The target is the bacterial site-specific recombinase XerD: MVTKFQKFLEKSDLSKSTVTSYVWTINHFLTQYEKIDKENLLAYKGYLIEHFKPQTVNLRLQALNKYLEFISKERLKLKFVKVQQKTSSKMLSAMQITSS

The starting binder is a nanobody, numbered sequentially along its chain: QVQLVESGGGLVRTGGSLRLSCAASGSISEFSVFKWYRQAPGLQREWIATIVSNEFVKYASSVEGRFTGSRENEETVYLYLNNLEPEDTAVYYCEVRDVIDGESYWGQGTQVTVSS

Backbone model:
């Protein structure tokens, strides 16, 4: 089964592994929080920070922000966390575009 | 407006199996969350499973290992009940929650009866 969000992502010039990771992140969020609102998004961000390295946190936050774009809820987008300079240039550039 | 219809309940013997279905009609989000509950006579309604996708299903400890949830599409989920025991006798309910507006919709339930 191919979701509408997955089809939206495939139009965004993302790798197949990135698309898979983004869909996984949304499903994982919804397993813990059954509504898309700022309180739940911030709680999930806190969970990510507690369990993952900053680079992985920002990958998950980018997935959420892309979903918020898909459902036209851009005002709920989450700010990225600070990462070390070892983050890939492509990933860091994408995060800087979405982080304001 | 969403309507839910559960089906697949019935009478089975201990150790038997059933497949419950929950079908939504109307407009729901592809990321809607489906849940299964049950209510035995005289008891409170008990959460038993949450189905986000086939890769993301959570179960109550009372049914884990025996029940399997799956999602066919945006509108339909299943609950496979295996190794049934008399204690599993209940009305089984499906709920769907639209994660964008927070609205929940409930079915009328399907009776499962497990005999000795």
């Amino acid at each position: 089964m191919v979701t509408k969000f997955q089809k939206f992502l495939e139009k965004s010039d993302l790798s197949k592994s990135t698309v898979t990771s983004y869909v996984w992140t949304i499903n994982h969020f919804l397993t813990q929080y059954e509504k898309i609102d700022k309180e739940n998004l911030l709680a999930y961000k806190g969970y990510l920070i507690e369990h993952f390295k900053p680079q992985t946190v920002n990958l998950r936050l980018q997935a959420l922000n892309k979903y918020l774009e898909f459902i036209s809820k851009e005002r709920l987008k989450l700010k990225f966390v600070k990462v070390q300079q070892k983050t890939s240039s492509k990933m860091l550039s994408a995060m800087q575009i979405t982080s304001s | 407006q969403v309507q839910l219809v559960e089906s697949g309940g019935g009478l089975v013997r201990t150790g038997g199996s059933l497949r419950l279905s929950c079908a939504a009609s109307g407009s729901i989000s592809e990321f809607s969350v489906f849940k299964w509950y049950r209510q035995a006579p005289g008891l409170q309604r008990e959460w038993i499973a949450t189905i986000v996708s086939n890769e993301f299903v959570k179960y109550a400890s009372s049914v884990e290992g025996r029940f399997t949830g799956s999602r066919e599409n945006e509108e339909t989920v299943y609950l496979y009940l295996n190794n049934l025991e008399p204690e599993d006798t209940a009305v089984y309910y499906c709920e769907v929650r639209d994660v964008i507006d927070g609205e929940s919709y409930w079915g009328q339930g399907t009776q499962v009866t497990v005999s000795s």

All structures and outcomes here are computed predictions, with no experimental check.

## Mutant 1: S32A

Ser32, in the binder's CDR1, makes no lasting contact with the target. In the S32A mutant, the predicted interaction is preserved. Ala32 makes no lasting contact either, so the hydroxyl seems dispensable. The starting design remains the template.

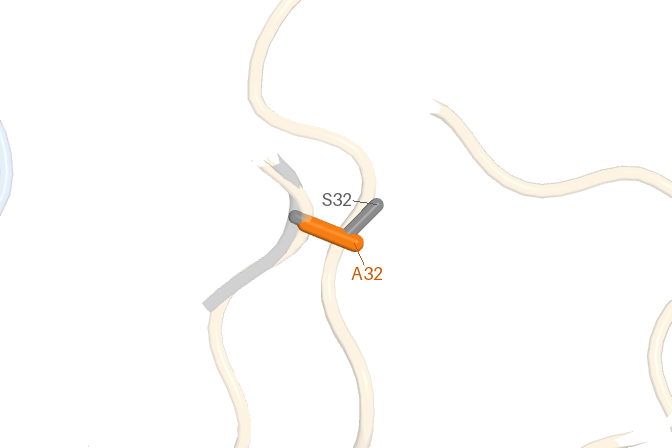
S32A, with no target residue near enough to draw; close-ups show old side chains in gray, new ones in orange and target residues in blue. Here and below, any dashes link polar atoms that lie close in one sampled model; only those that persist from model to model count as bonds in the text.

## Mutant 2: T50S+F56L

In CDR2, Thr50 has no stable target contact, while Phe56 lies against the target's helical Trp24, Asn27 and His28. With T50S+F56L, predicted recognition deteriorates sharply. The mutant cannot be placed reliably on the target. Leucine may cover this aromatic patch poorly, but T50S could also be responsible. The template stays.

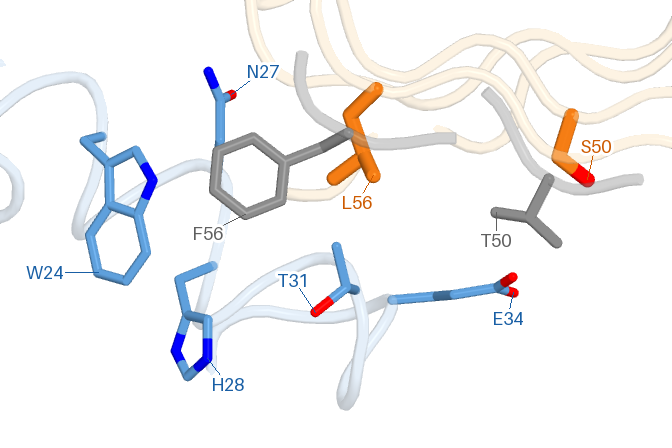
T50S+F56L near target Trp24, Asn27, His28, Thr31 and Glu34.

## Mutant 3: E30D+S32A

Glu30 in CDR1 rests against target Thr3 and Lys4 and hydrogen-bonds to the backbone of Lys4 and Phe5; Ser32 has no steady partner. In predicted binding, E30D+S32A is a large improvement and becomes the template.

Asp30 keeps the same contacts. Binder Phe31 gains target Val23 and Asn27, and framework Glu74 reaches target Thr3. Since S32A alone was neutral, E30D is the likely cause. The shorter acid may hold the same backbone while letting CDR1 settle closer.

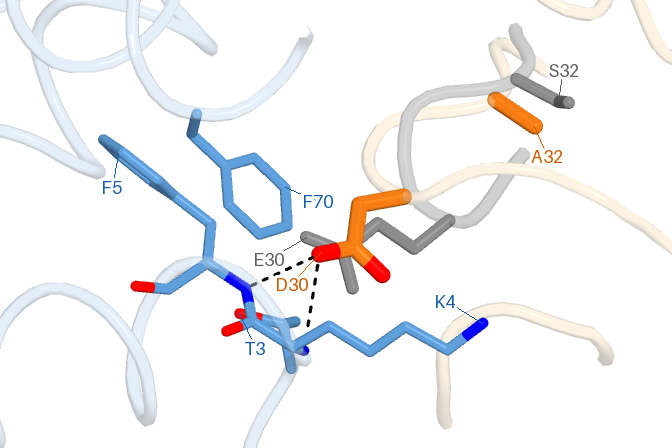
E30D+S32A with target Thr3, Lys4, Phe5 and Phe70.

## Mutant 4: S53T+I100V

Ser53 in CDR2 grazes target Asn27, and Ile100 in CDR3 sits against target Ile71. Built from the template, S53T+I100V is predicted to be the weaker binder and is dropped. Thr53 now leans on Asn27 and Val100 still meets Ile71, but binder Glu74 loses target Thr3. The smaller valine may bury less hydrophobic surface, or threonine may nudge the pose.

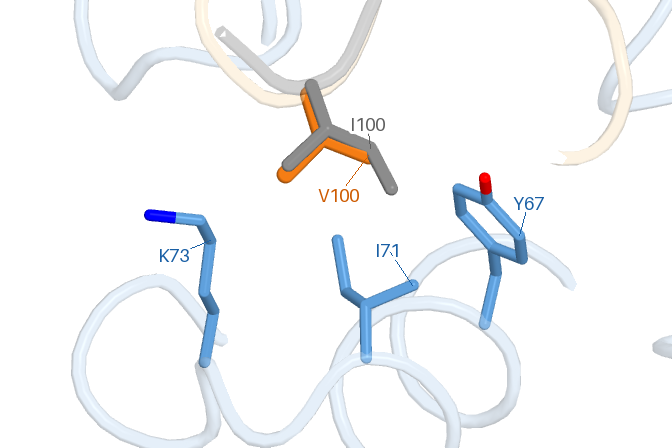
I100V with target Tyr67, Ile71 and Lys73.

## Mutant 5: V57I+D101T

Val57 in CDR2 holds no target contact, and Asp101 in CDR3 only brushes target Lys35. Against the template, V57I+D101T wins on predicted affinity, and both mutations are carried forward. Ile57 stays off the target and Thr101 still just brushes Lys35. The contacts do not explain the gain, and neither mutation can be singled out.

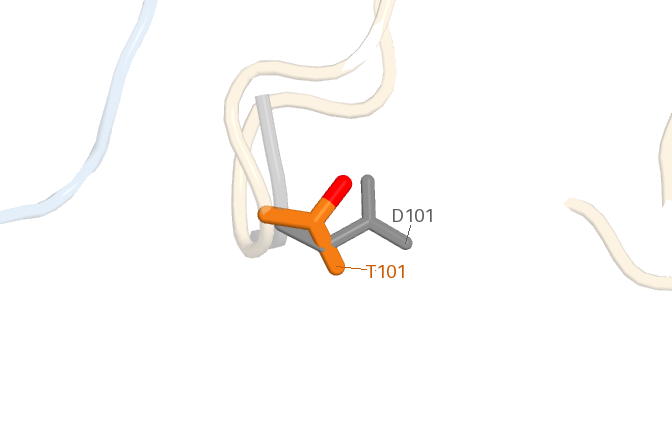
D101T, with no target residue close enough to draw.

## Mutant 6: F31I+V52A

Phe31 in CDR1 nestles among target Thr3, Phe5, Val23, Ile26, Asn27, Leu30 and Tyr67. Val52 in CDR2 covers target Asn27, Leu30 and Thr31. In the F31I+V52A mutant, the modelled interaction is greatly weakened, so the template stands.

Both positions lose their packing and instead form backbone hydrogen bonds with target Met1 in a changed pose. The smaller side chains probably leave a largely hydrophobic site underfilled.

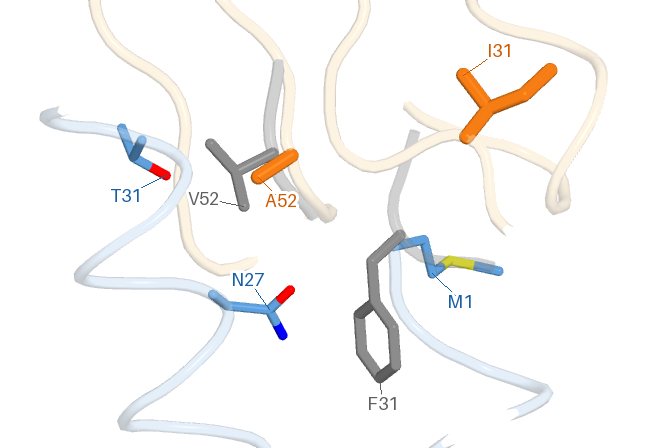
F31I+V52A with target Met1, Asn27 and Thr31, the old binder laid onto the new pose.

## Mutant 7: T50K

In the current template, Thr50 in CDR2 only skims target Glu34. With T50K, predicted recognition improves, and this mutant becomes the template.

Lys50 lies along Glu34, forms a salt bridge with it and hydrogen-bonds to the backbone of target Leu30 and Thr31. These residues end a helix, where exposed carbonyls welcome a positive charge. Lysine's reach and charge together likely account for the gain.

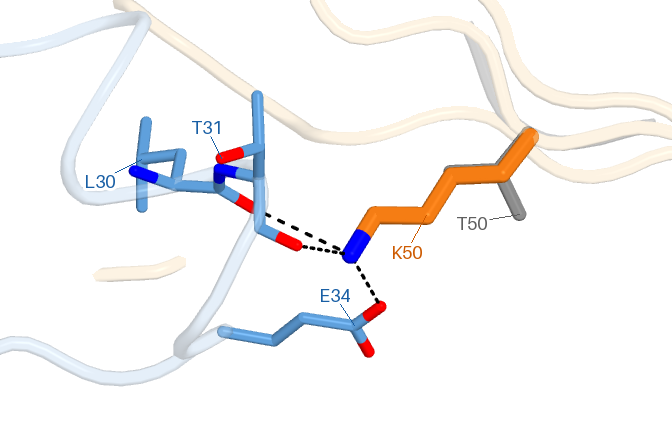
T50K with target Leu30, Thr31 and Glu34.

## Mutant 8: E55G+G102N

Glu55 in CDR2 hydrogen-bonds to target Trp24, and Gly102 in CDR3 lightly touches target Lys35. In predicted binding, E55G+G102N is a long step backward and is set aside.

Gly55 loses the hydrogen bond, and binder Phe56 slips off target Asn27 and His28. Asn102 presses on Lys35, and binder Asn54 and Ile100 gain contacts, without making up the loss. Glu55 may steady CDR2, or CDR3 may need glycine's flexibility.

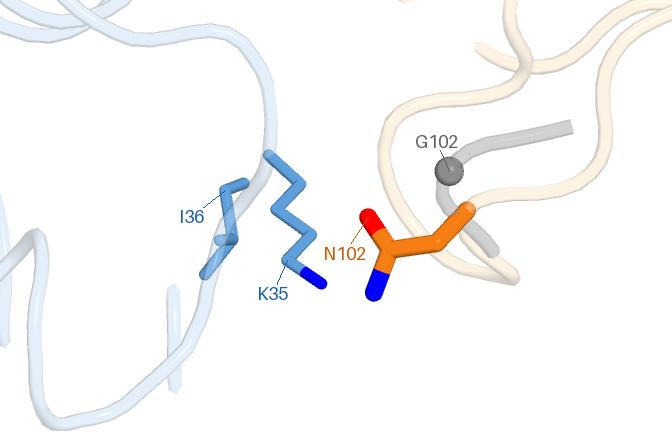
G102N with target Lys35 and Ile36.

## Mutant 9: D30Q+S53H

Binder Asp30 holds the backbone of target Lys4 and Phe5, while Ser53 grazes target Asn27. D30Q+S53H is predicted to be much the weaker binder, and the template is kept.

Gln30 touches target Lys4 and Phe70 without the hydrogen bonds, and His53 meets target Met1 and Asn27. Binder Phe31 trades target Val23, Ile26 and Asn27 for Phe70 and Ile71. The longer, neutral amide may let CDR1 drift, though histidine's bulk could also push it.

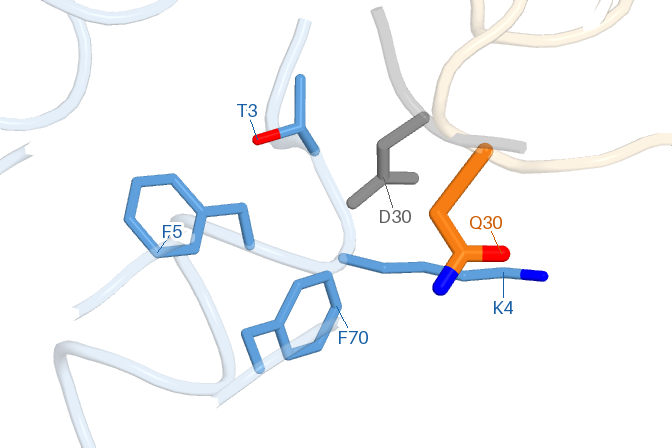
D30Q with target Thr3, Lys4, Phe5 and Phe70.

## Mutant 10: D30E+F31L

Binder Asp30 grips the backbone near the target's N-terminus, and Phe31 fills the adjoining site around target Phe5, Ile26, Leu30 and Tyr67. Against the template, D30E+F31L loses heavily on predicted affinity and is discarded.

Glu30 keeps the hydrogen bond to target Lys4 but not to Phe5, and Leu31 reaches only Tyr67. Both mutations may contribute, with glutamate too long and leucine lacking the ring's broad face.

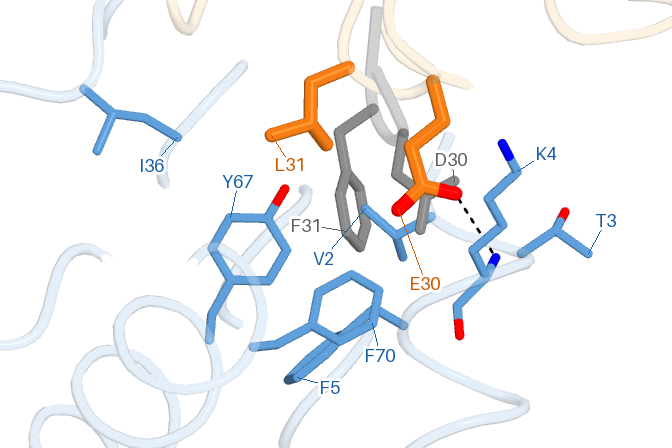
D30E+F31L with target residues including Lys4, Phe5, Tyr67 and Phe70.

## Mutant 11: D30E+K50T

Both positions return to their starting residues. Asp30 binds the backbone of target Lys4 and Phe5, and Lys50 engages target Leu30, Thr31 and Glu34. In the D30E+K50T mutant, the computed interaction is much weakened, so the template is retained.

Glu30 loses the Phe5 bond and touches target Phe70, while Thr50 has no lasting contact. This fits the earlier gains at both positions, without dividing the loss between them.

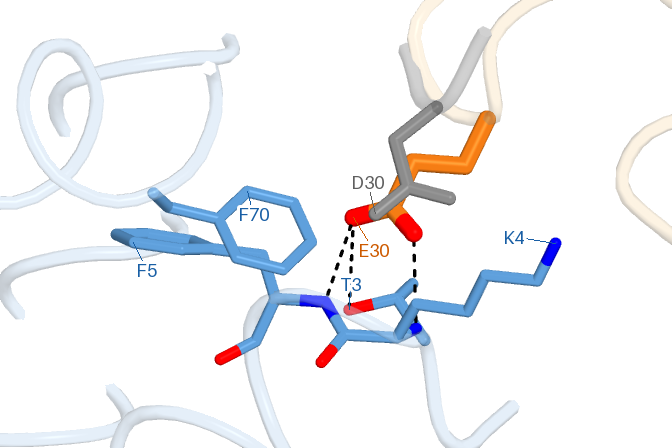
D30E with target Thr3, Lys4, Phe5 and Phe70.

## Mutant 12: F31V+F56M

Binder Phe31 occupies the hydrophobic site, and Phe56 spans target Trp24, Asn27, His28 and Thr31. With F31V+F56M, predicted recognition deteriorates markedly, and neither mutation is kept. Met56 retains all its predecessor's partners, whereas Val31 reaches only target Leu30 and Tyr67. That points toward valine being too small, although the pair does not isolate it.

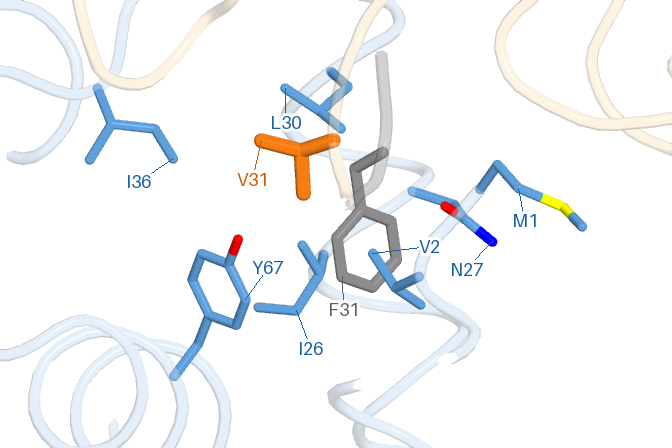
F31V with target residues including Ile26, Asn27, Leu30 and Tyr67.

## Mutant 13: F31Q

Only Phe31 changes, the binder ring enclosed by target residues such as Phe5, Val23, Ile26 and Tyr67. In predicted binding, F31Q falls far behind the template, which stays.

Gln31 touches only Tyr67. Binder Asp30 also loses its bond to target Phe5, and Val33 leaves target Leu30. A flexible polar side chain seems ill suited to this site, and the ring appears to position its neighbours too.

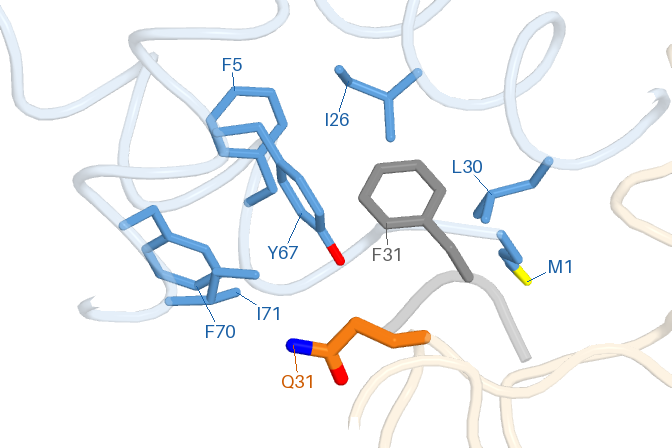
F31Q with target residues including Phe5, Ile26, Leu30 and Tyr67.

## Mutant 14: F56M+V99P

Binder Phe56 covers target Trp24, Asn27, His28 and Thr31. Val99 in CDR3 touches target Leu30, Glu34 and Ile36 and forms a backbone-to-backbone hydrogen bond with Ile36. F56M+V99P is predicted to be neither stronger nor weaker, and the template is unchanged.

Met56 covers the same patch. Pro99 loses Glu34 but keeps the rest, presumably bonding through its carbonyl. Both replacements appear tolerated, which further implicates F31V in mutant 12.

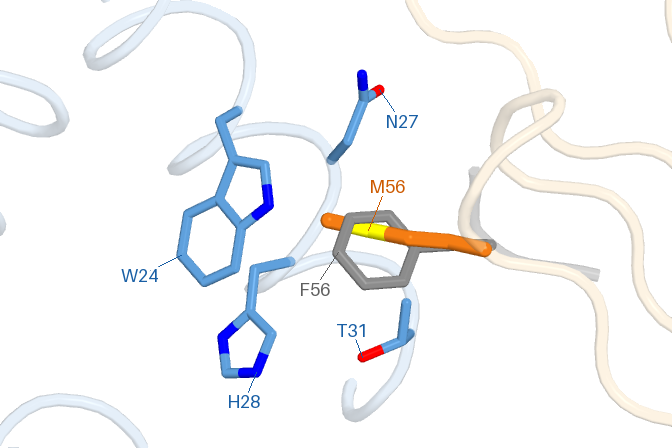
F56M with target Trp24, Asn27, His28 and Thr31.

## Mutant 15: F56Y+G102Q

Binder Phe56 lies across the Trp24 patch of the target helix, and Gly102 skims target Lys35. Against the template, F56Y+G102Q loses badly on predicted affinity and goes no further.

Tyr56 adds a hydrogen bond to Trp24 but leaves target Asn27. Gln102 presses on Lys35, and binder Val99 loses its backbone bond to target Ile36. As in mutant 8, replacing Gly102 accompanies a large loss, suggesting that a side chain there disturbs CDR3. Tyrosine may share the blame.

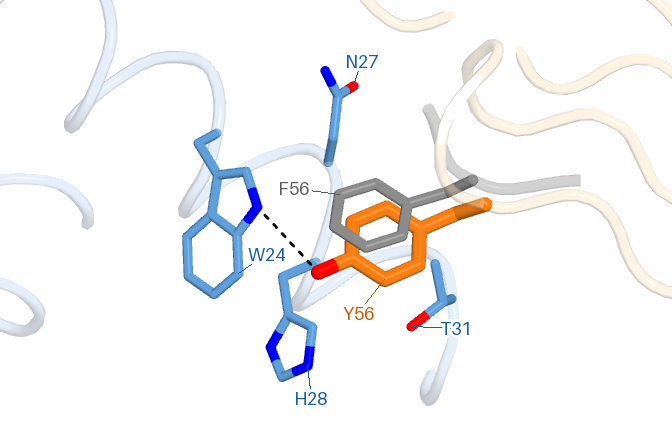
F56Y with target Trp24, Asn27, His28 and Thr31.

## Mutant 16: D30H

Binder Asp30 sits against target Thr3 and Lys4, bonded to the backbone of Lys4 and Phe5. In the D30H mutant, the predicted interaction is severely weakened, and the template remains.

His30 abandons those contacts for target Phe70 and Ile71, and binder Phe31 loses target Val23 and Asn27. A compact carboxylate likely suits the exposed backbone NH groups at this helix's start far better than an imidazole does.

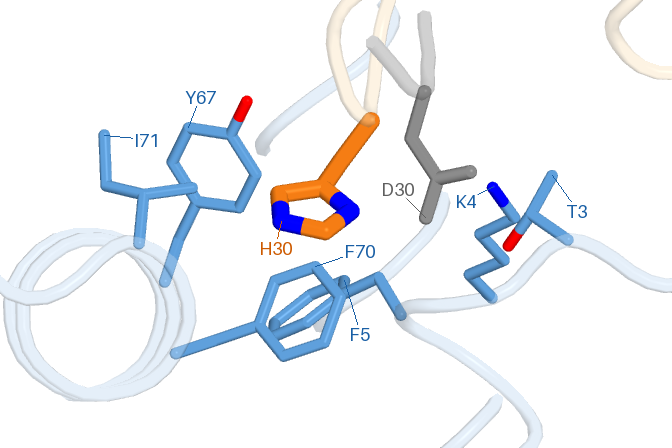
D30H with target Thr3, Lys4, Phe5, Tyr67, Phe70 and Ile71.

## Mutant 17: S53K+I100V

Binder Ser53 scarcely reaches target Asn27, and Ile100 rests on target Ile71. With S53K+I100V, predicted recognition deteriorates steeply, so the template is kept.

Lys53 contacts Asn27 and Val100 keeps Ile71, while binder Glu74 again loses target Thr3. The drop exceeds that of S53T+I100V, hinting that lysine's length or charge adds a cost, though the templates differ.

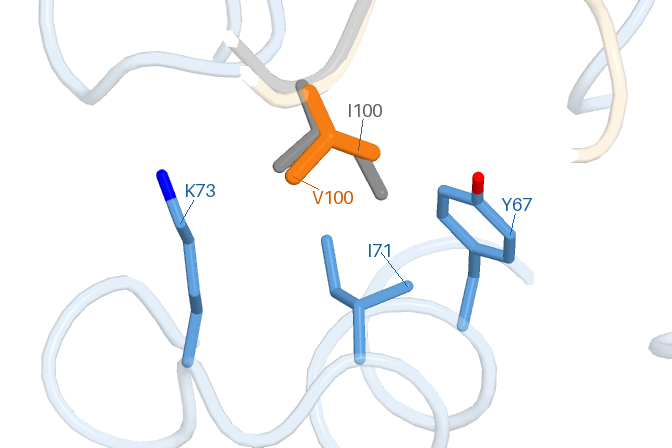
I100V with target Tyr67, Ile71 and Lys73.

## What the target wants

The best design is mutant 7, carrying E30D+S32A+T50K+V57I+D101T. It has a confidently modelled interface and is predicted to bind far better than the start: QVQLVESGGGLVRTGGSLRLSCAASGSISDFAVFKWYRQAPGLQREWIAKIVSNEFIKYASSVEGRFTGSRENEETVYLYLNNLEPEDTAVYYCEVRDVITGESYWGQGTQVTVSS

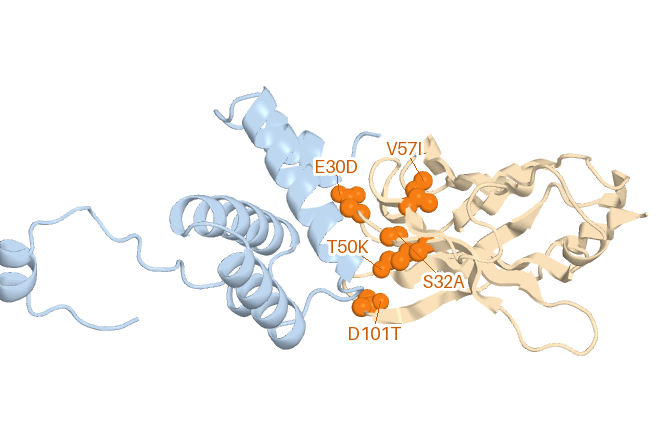
The final complex, with the target pale blue, the binder pale orange and side chains that differ from the start as orange spheres.

The predictions favor a short acid at binder position 30, holding the backbone of target Lys4 and Phe5, and phenylalanine at 31, filling the hydrophobic site around target Phe5, Ile26, Leu30 and Tyr67. They favor lysine at 50, which bonds to the helix end and joins binder Lys35 and Arg97 around target Glu34.

Nonpolar binder residues supply much of the remaining interface: Val52 on the target helix, phenylalanine or apparently methionine at 56 against target Trp24, valine or apparently proline at 99 against target Ile36, and Ile100 on target Ile71. Binder position 32 accepts serine or alanine, and the benefit of V57I+D101T remains unexplained.

The predictions disfavor longer or bulkier residues at 30 and smaller or polar ones at 31. On evidence from paired mutations only, they also argue against enlarging binder Ser53 or Gly102, shrinking Val52 or Ile100, removing Glu55, and placing leucine or tyrosine at 56.